Editing an antibody Fv against a sugar metabolism transcriptional regulator

A lone tryptophan sits on a strand at the binding site of this target, a sugar metabolism transcriptional regulator from Pseudomonadota, among helices and loops bearing several basic side chains. All structures and binding outcomes here were computed, and none was measured experimentally.

Target: MILSELTGYLAEHGRVALKDLSYRFDASPDALRGMLATLERKGRIRRVEGGAACAATCSKCDPDAMETYEWLGQARPDADPSP

Starting Fv: VH: QVQLVQSGAEVKKPGASVKVSCKASGYGSTNLSISWVRQAPGQGLEWMGVIYRDGTTEYAQKLQGRVTMTTDTSTSTAYMELRSLRSDDTAVYYCARYSQRGLDVWGQGTTVTVSS VL: DIQMTQSPSSLSASVGDRVTITCRASEDVLRFVSWYQQKPGKAPKLLIYAADKLQTGVPSRFSGSGSGTDFTLTISSLQPEDFATYYCQQDFDKNTFGQGTKLEIK

The two are predicted to dock like this:
């Protein structure tokens, strides 16, 4: 239920901050991270490092507020990371 | 390109344990997620669980507490151990690569027979 | 766990027929459904992934469709080598196979 709604939201919006997901789903960041980790293991999303612009220029930024996830689609070619 | 080769057939008595190996080889064979699927004689496919590339596992609820899946990354080998065997655990046990495309590479299967 | 219910359990058809096999999920699985073919004594073979995408090397007479809870595998013109058992599988939350459909060629 919440997993299908979370997955559908990510698929629709493409790239979403954890803070926005927490607000949208009225759920703590830690609760969401459990579900997001499962989606990441299945290759459906990835954590985006590029959201660190605030962290680079703002010493008081909450790292959780900058944590962002990108939708990778429902299927991708499985690439071997170690040729 | 990736090949999965499983250990040989096993005959066990009720109450024993069995550990089946699944060795990955070929181009693209490192750091894989591996699912285990079994099939009793004349029956359908039954998903047992998965071990992800980060070592995290998920098991079918029916098997929780009786199954352990591990990997040895130095040998590119996955293992599935099933404990407290019963006669209805008699099946062919498959390993398969879990990818974004589902189970796209399969091992040859390992027959496990549990009889008294 | 999410249940996958396959229909029919078995069917017989003639070479050249259009064959349709359905699979229903007990919960919304979006498009995370795969289809497998298994011939006697062999490991299953992936045919379709992500509901409608054809795996490399699979003949184009195989197609998939659906999303949410209702999914279909279609063989547009049945060939003698298509004698097999077919399984759907969801991998949205854990993994669950349908019970299988045995296809017999007349």
């Amino acid at each position: 239920m919440i997993l299908s709604e979370l997955t559908g939201y990510l698929a629709e919006h493409g790239r979403v901050a954890l803070k926005d997901l927490s607000y949208r789903f009225d759920a703590s960041p830690d609760a969401l991270r459990g579900m997001l980790a499962t989606l990441e293991r299945k290759g459906r999303i990835r954590r985006v490092e590029g959201g660190a612009a605030c962290a680079a220029t703002c010493s008081k930024c909450d790292p959780d507020a900058m944590e962002t996830y990108e939708w990778l689609g429902q299927a991708r070619p499985d690439a071997d990371p170690s040729p | 390109q990736v090949q999965l080769v499983q250990s040989g057939a096993e005959v066990k008595k009720p109450g024993a344990s069995v550990k089946v190996s699944c060795k990955a080889s070929g181009y693209g064979s490192t750091n894989l997620s591996i699912s285990w699927v079994r099939q009793a004689p004349g029956q359908g496919l039954e998903w047992m669980g998965v071990i992800y590339r980060d070592g995290t596992t998920e098991y079918a609820q029916k098997l929780q507490g009786r199954v352990t899946m591990t990997t040895d990354t130095s040998t590119s080998t996955a293992y599935m151990e099933l404990r407290s065997l019963r006669s209805d655990d008699t099946a062919v046990y498959y390993c398969a690569r879990y990818s974004q495309r589902g189970l796209d590479v399969w091992g040859q299967g390992t027959t496990v027979t549990v009889s008294s | 766990d999410i249940q996958m219910t396959q229909s029919p359990s078995s069917l017989s058809a003639s070479v050249g027929d259009r064959v349709t096999i359905t699979c229903r999920a007990s919960e919304d699985v979006l498009r995370f459904v795969s289809w497998y073919q298994q011939k006697p004594g062999k490991a299953p073979k992936l045919l379709i992934y992500a509901a409608d995408k054809l795996q490399t090397g699979v003949p184009s007479r195989f197609s998939g469709s659906g999303s949410g809870t209702d999914f279909t595998l279609t063989i547009s013109s049945l060939q003698p080598e298509d004698f097999a058992t077919y399984y759907c599988q969801q991998d949205f939350d854990k993994n669950t196979f349908g019970q299988g459909t045995k296809l017999e060629i007349k």

Numbering is sequential along each chain. Binder residues are marked heavy or light, and unmarked residues belong to the target.

1. Heavy G28H/Y98F/S99D changed one contacting residue, heavy Tyr98 in CDR-H3, which lay against Lys42. Predicted affinity was essentially unchanged, and the start remained the running best. Heavy Phe98 kept the contact, suggesting that the hydroxyl was dispensable, while heavy His28 only grazed Asp80.

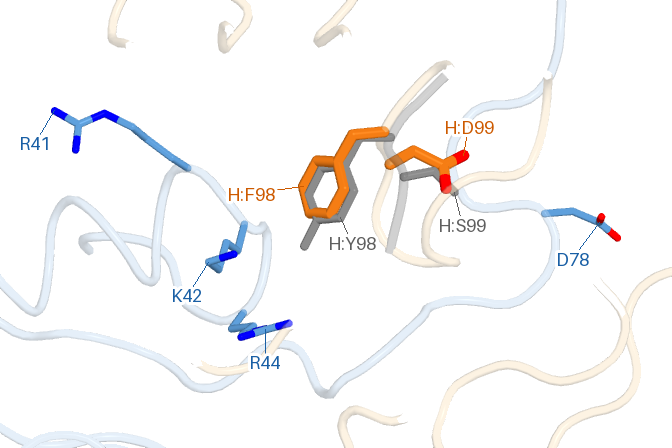
Heavy Y98F/S99D with Arg41, Lys42, Arg44 and Asp78; old side chains are gray, new ones orange and target residues blue. Dashes in these pictures mark polar contacts in a single prediction; the text counts only contacts that most of the models share.

2. Heavy Y27R/T56V came with light N95S. Only heavy Thr56, in CDR-H2, had touched the target, packing and hydrogen bonding with Arg41. The variant was predicted to stabilize the complex and became the running best. Heavy Val56 kept the packing without the bond. A nonpolar group may suit arginine's aliphatic stem, but no edit was isolated.

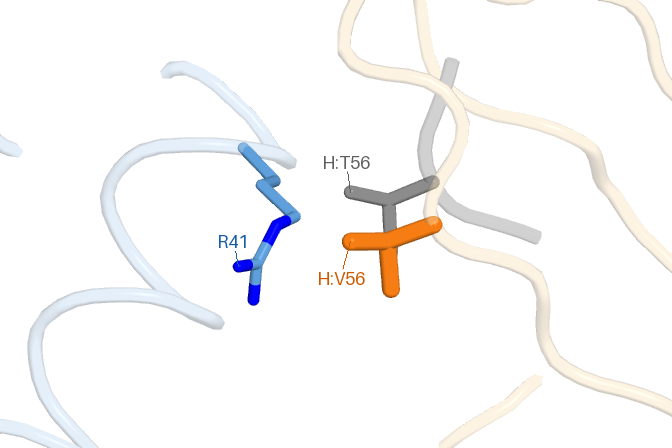
Heavy T56V beside Arg41.

3. In heavy L32E/R101N with light K94T, the only prior contact was a faint one between light Lys94 and Lys42. Predicted binding held level, and the edits were dropped. Light Thr94 brushed Lys42 similarly, and neither heavy position engaged the target.

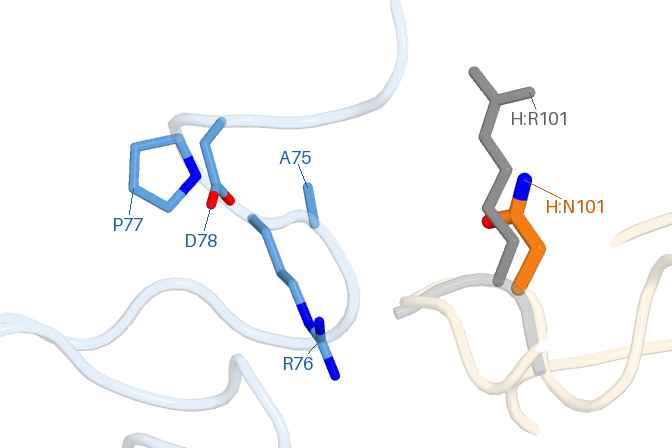
Heavy R101N with Ala75, Arg76, Pro77 and Asp78.

4. Heavy S99P replaced a CDR-H3 serine that had no lasting target contact. Predicted affinity barely moved, so serine stayed. Heavy Gln100 gained contact with Lys42 and a hydrogen bond to the Arg41 backbone, while heavy Tyr52 lost its Lys42 packing, perhaps an even trade.

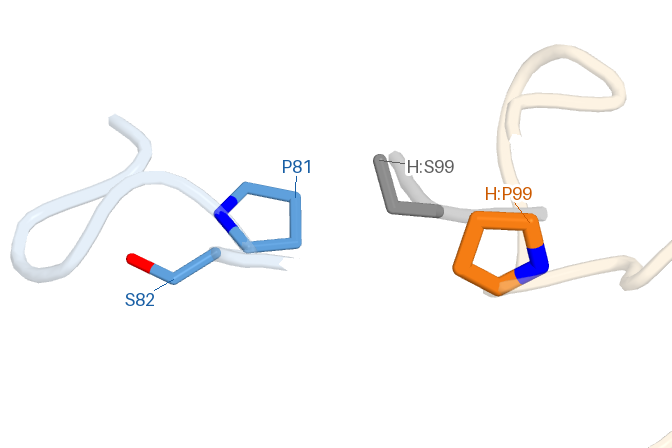
Heavy S99P with Pro81 and Ser82.

5. Heavy D54T/R101L replaced a CDR-H2 aspartate salt-bridged to Arg41 and a CDR-H3 arginine with no steady partner. The pair was predicted to diminish binding. Heavy Thr54 scarcely reached Arg41, and heavy Tyr52 and heavy Glu58 lost polar contacts with Lys42, while light Phe32 left Trp71. These losses probably outweighed the new packing of heavy Leu101 against Arg76 and Pro77.

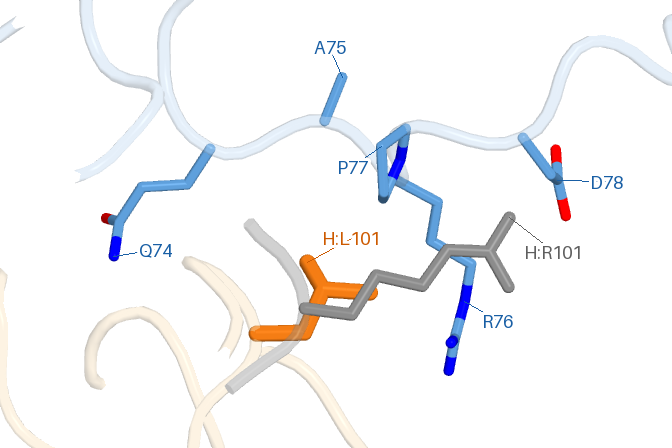
Heavy R101L with the target stretch from Gln74 to Asp78.

6. Light D52P altered a CDR-L2 position outside the interface. It was predicted to leave stability about the same and was not kept. Proline made no contact either. A new backbone hydrogen bond from light Lys94 to Lys42 may have offset the loss of heavy Glu58's salt bridge to that lysine.

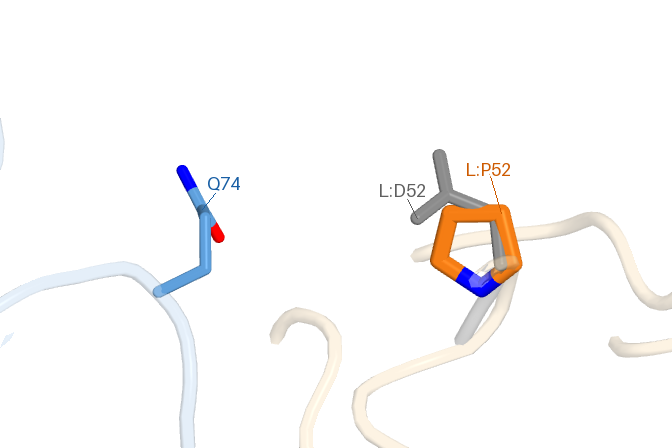
Light D52P with Gln74.

7. Light D28Y/F32H/Y49F edited an aspartate grazing Ser4, a CDR-L1 phenylalanine resting on Arg44 and Trp71, and a noncontacting framework tyrosine. Predicted affinity decreased. Light His32 hydrogen bonded to Arg44 but lost Trp71. Light Leu30 moved from Thr7 to Trp71, and light Asp91 lost its salt bridge to Lys42. The smaller, more polar ring was a plausible cause.

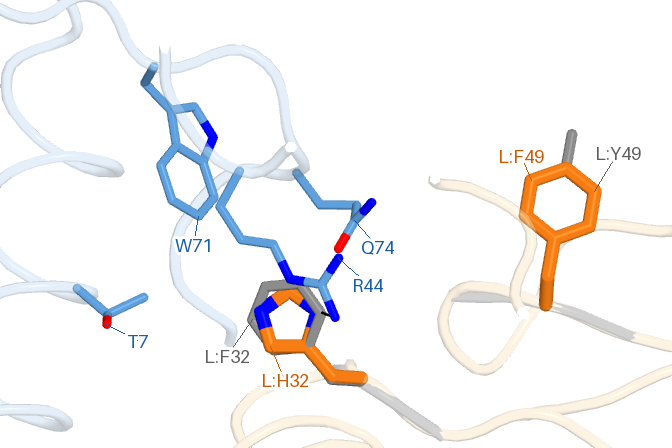
Light F32H/Y49F with Thr7, Arg44, Trp71 and Gln74, the old binder overlaid on the new pose.

8. Light L30F exchanged a CDR-L1 leucine that leaned on Thr7. This single edit was predicted to boost binding and was carried forward. Light Phe30 covered both Thr7 and Gly8, probably because glycine leaves room on the helix for a flat ring. Elsewhere, Lys42 gained a hydrogen bond to the light Lys94 backbone and lost packing with heavy Tyr52.

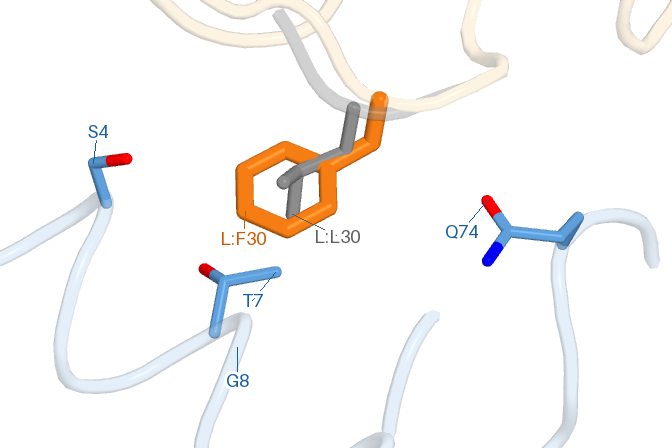
Light L30F with Ser4, Thr7, Gly8 and Gln74.

9. Heavy V56I and light F30L/R31K changed the valine against Arg41, the ring over Thr7 and Gly8, and an arginine skimming Gln74. The variant was predicted to destabilize the complex. Heavy Ile56 still met Arg41, light Lys31 had no steady partner, and light Leu30 gave up Gly8. Undoing the previous gain was the likeliest explanation.

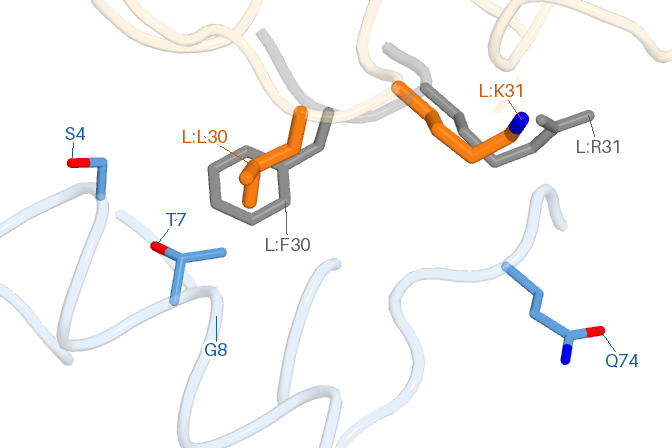
Light F30L/R31K with Ser4, Thr7, Gly8 and Gln74.

10. Heavy Y52W/Y98E replaced tyrosines lying against Arg41 and Lys42, respectively. Predicted affinity decreased. In a shifted pose, heavy Trp52 touched both residues and heavy Glu98 touched neither. Lys42 lost its bonds to light Asp91 and light Lys94, possibly because the bulkier indole disturbed the fit around it.

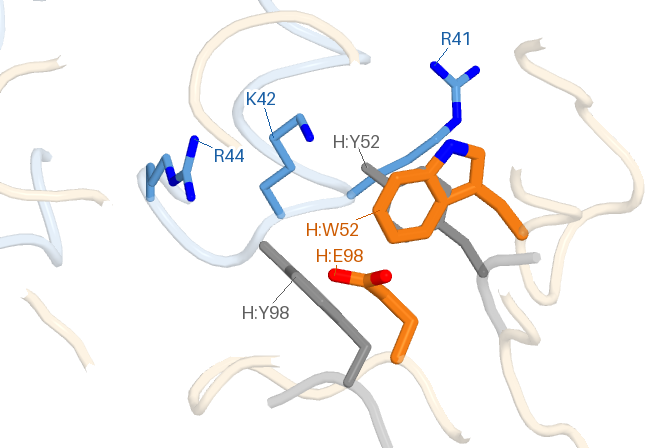
Heavy Y52W/Y98E with Arg41, Lys42 and Arg44.

11. Heavy Y98E was next paired with light R31E, replacing the tyrosine against Lys42 and the arginine at the edge of Gln74. Predicted affinity increased, giving a new running best. The pose shifted, and light Glu31 packed against Gln74 and hydrogen bonded to its backbone. Arg76 gained a salt bridge with light Asp28 and contact with light Phe30. Because heavy Glu98 again had no steady partner, the light-chain charge reversal seemed the likelier contributor, perhaps by making CDR-L1 more hospitable to Arg76. Neither edit was tested alone.

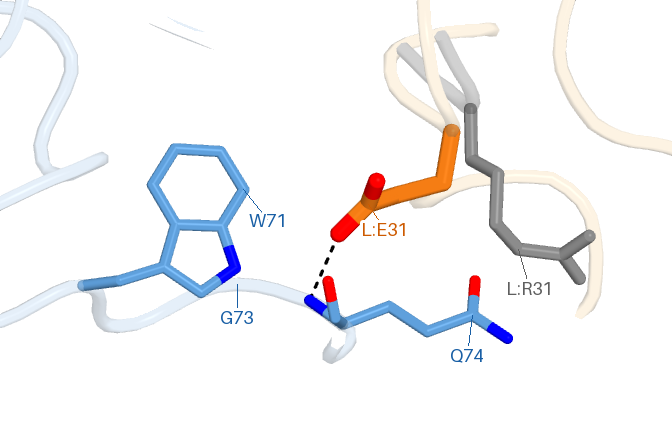
Light R31E with Trp71, Gly73 and Gln74.

12. Light F30Y/F92L altered two rings, the first against Thr7, Gly8 and Arg76, and the second, in CDR-L3, against Leu3, Ser4 and Thr7. Together they were predicted to diminish binding. Light Tyr30 bonded to the Ser4 backbone but lost Arg76, while light Leu92 made a backbone hydrogen bond to Arg44 but lost Leu3. The new bonds apparently did not repay the lost packing.

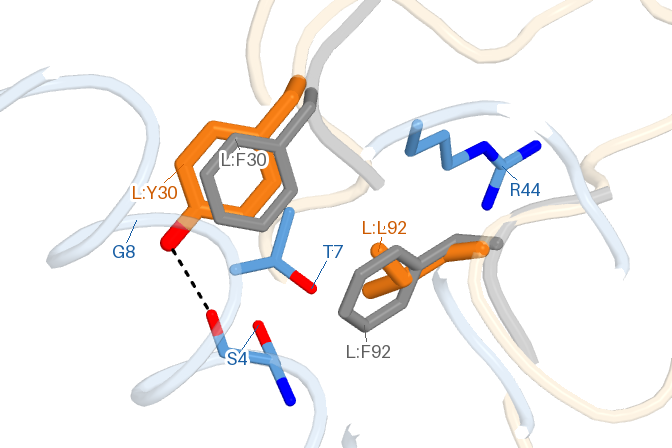
Light F30Y/F92L with Ser4, Thr7, Gly8 and Arg44, the old binder overlaid on the new pose.

13. Light F32R swapped out the ring spanning Arg44 and Trp71. The edit was predicted to destabilize the complex. Light Arg32 placed a positive charge beside Arg44 and missed Trp71, and the salt bridge from light Asp91 to Lys42 disappeared. Repulsion and lost aromatic packing probably both contributed.

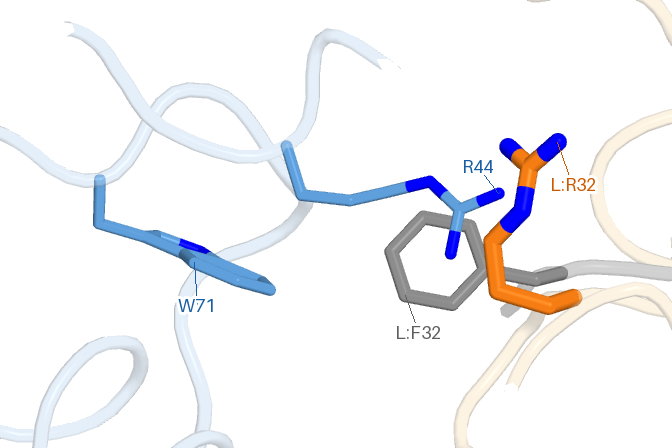
Light F32R with Arg44 and Trp71.

14. Heavy D54N with light D28S/F30Y replaced the aspartates paired with Arg41 and Arg76, plus the ring on Thr7, Gly8 and Arg76. Predicted affinity decreased sharply. The Fv could not be placed reliably, so its new contacts were unknown. Removing two acidic partners of a basic surface was a plausible cause.

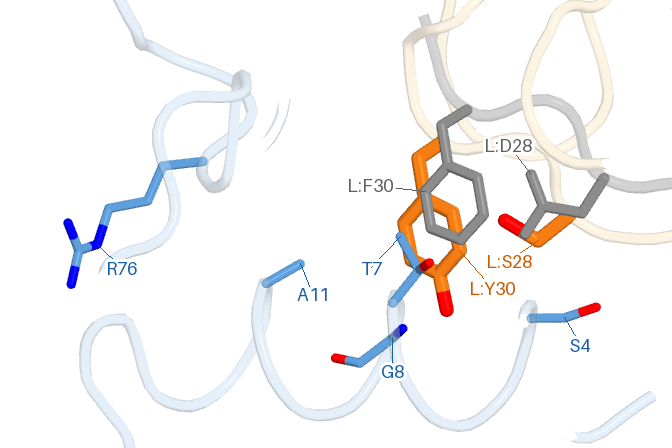
Light D28S/F30Y with Ser4, Thr7, Gly8, Ala11 and Arg76.

15. Light F30Y/D91A changed that same ring and the CDR-L3 aspartate that bridged Lys42 and Arg44. The variant was predicted to diminish binding greatly. Light Ala91 retained only the backbone hydrogen bond to Arg44. Light Tyr30 bonded to Ser4 and Gly8, but the pose shifted and CDR-L1 lost its bonds to Gln74 and Arg76. The missing carboxylate probably mattered, although the tyrosine may have shared the blame.

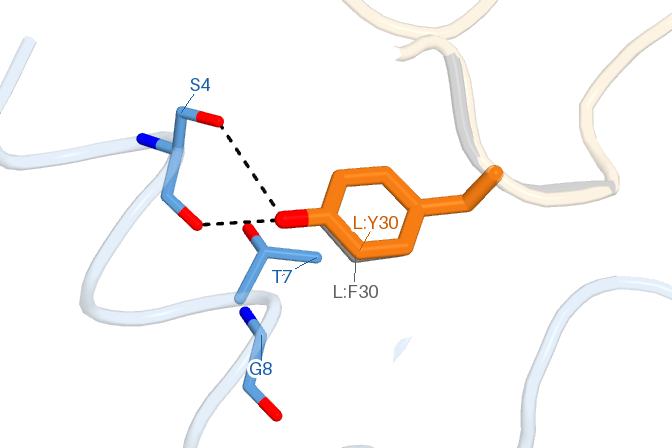
Light F30Y with Ser4, Thr7 and Gly8, the old binder overlaid on the new pose.

16. Heavy V56Y and light F32I replaced the valine beside Arg41 and the ring against Arg44 and Trp71. The combination was predicted to destabilize the complex severely. Both new side chains still met their arginines, but light Ile32 missed Trp71. In the shifted pose, light Ala50 reached Gln74 while CDR-L1 lost Arg76. Isoleucine may have been a poor substitute for a flat ring, though added bulk at heavy position 56 could also have hurt.

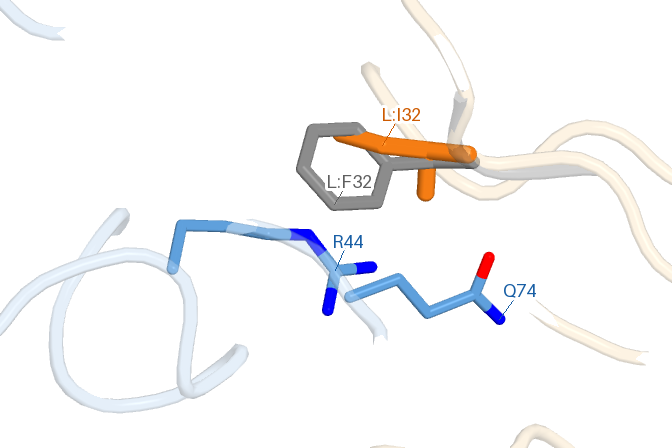
Light F32I with Arg44 and Gln74, the old binder overlaid on the new pose.

Variant 11 was the best overall, carrying heavy Y27R/T56V/Y98E and light L30F/R31E/N95S. It was predicted to bind far better than the start, with moderate confidence in the modelled interface.

Final Fv: VH: QVQLVQSGAEVKKPGASVKVSCKASGRGSTNLSISWVRQAPGQGLEWMGVIYRDGVTEYAQKLQGRVTMTTDTSTSTAYMELRSLRSDDTAVYYCARESQRGLDVWGQGTTVTVSS VL: DIQMTQSPSSLSASVGDRVTITCRASEDVFEFVSWYQQKPGKAPKLLIYAADKLQTGVPSRFSGSGSGTDFTLTISSLQPEDFATYYCQQDFDKSTFGQGTKLEIK

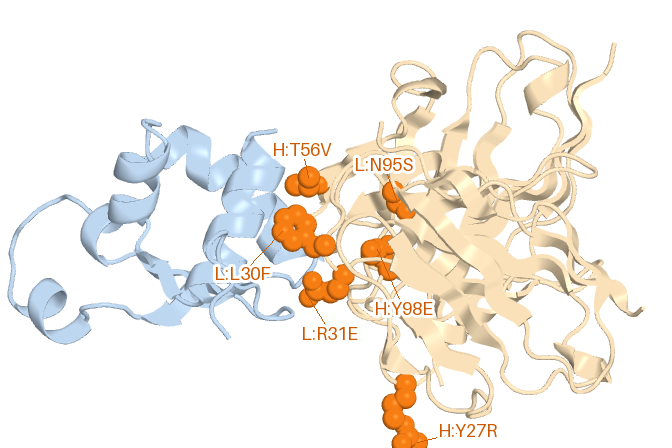
The final complex, with the target pale blue, the binder pale orange and side chains that differ from the start as orange spheres.

The predictions favor acidic side chains facing this target's basic ones: heavy Asp54 at Arg41, heavy Glu58 at Lys42, light Asp91 at Lys42 and Arg44, and light Asp28 at Arg76, with light Glu31 against Gln74. They also favor three light-chain phenylalanines, at position 30 over Thr7 and Gly8, at 32 against Arg44 and Trp71, and at 92 along Leu3, Ser4 and Thr7. Heavy Tyr52 and a compact heavy Val56 complete the packing around Arg41. Of these preferences, only those at light positions 30 and 32 were isolated by single edits. The predictions disfavor neutralizing the bridging aspartates, placing positive charge beside Arg44, and trading the phenylalanines for aliphatic or more polar side chains, even when a hydrogen bond is gained.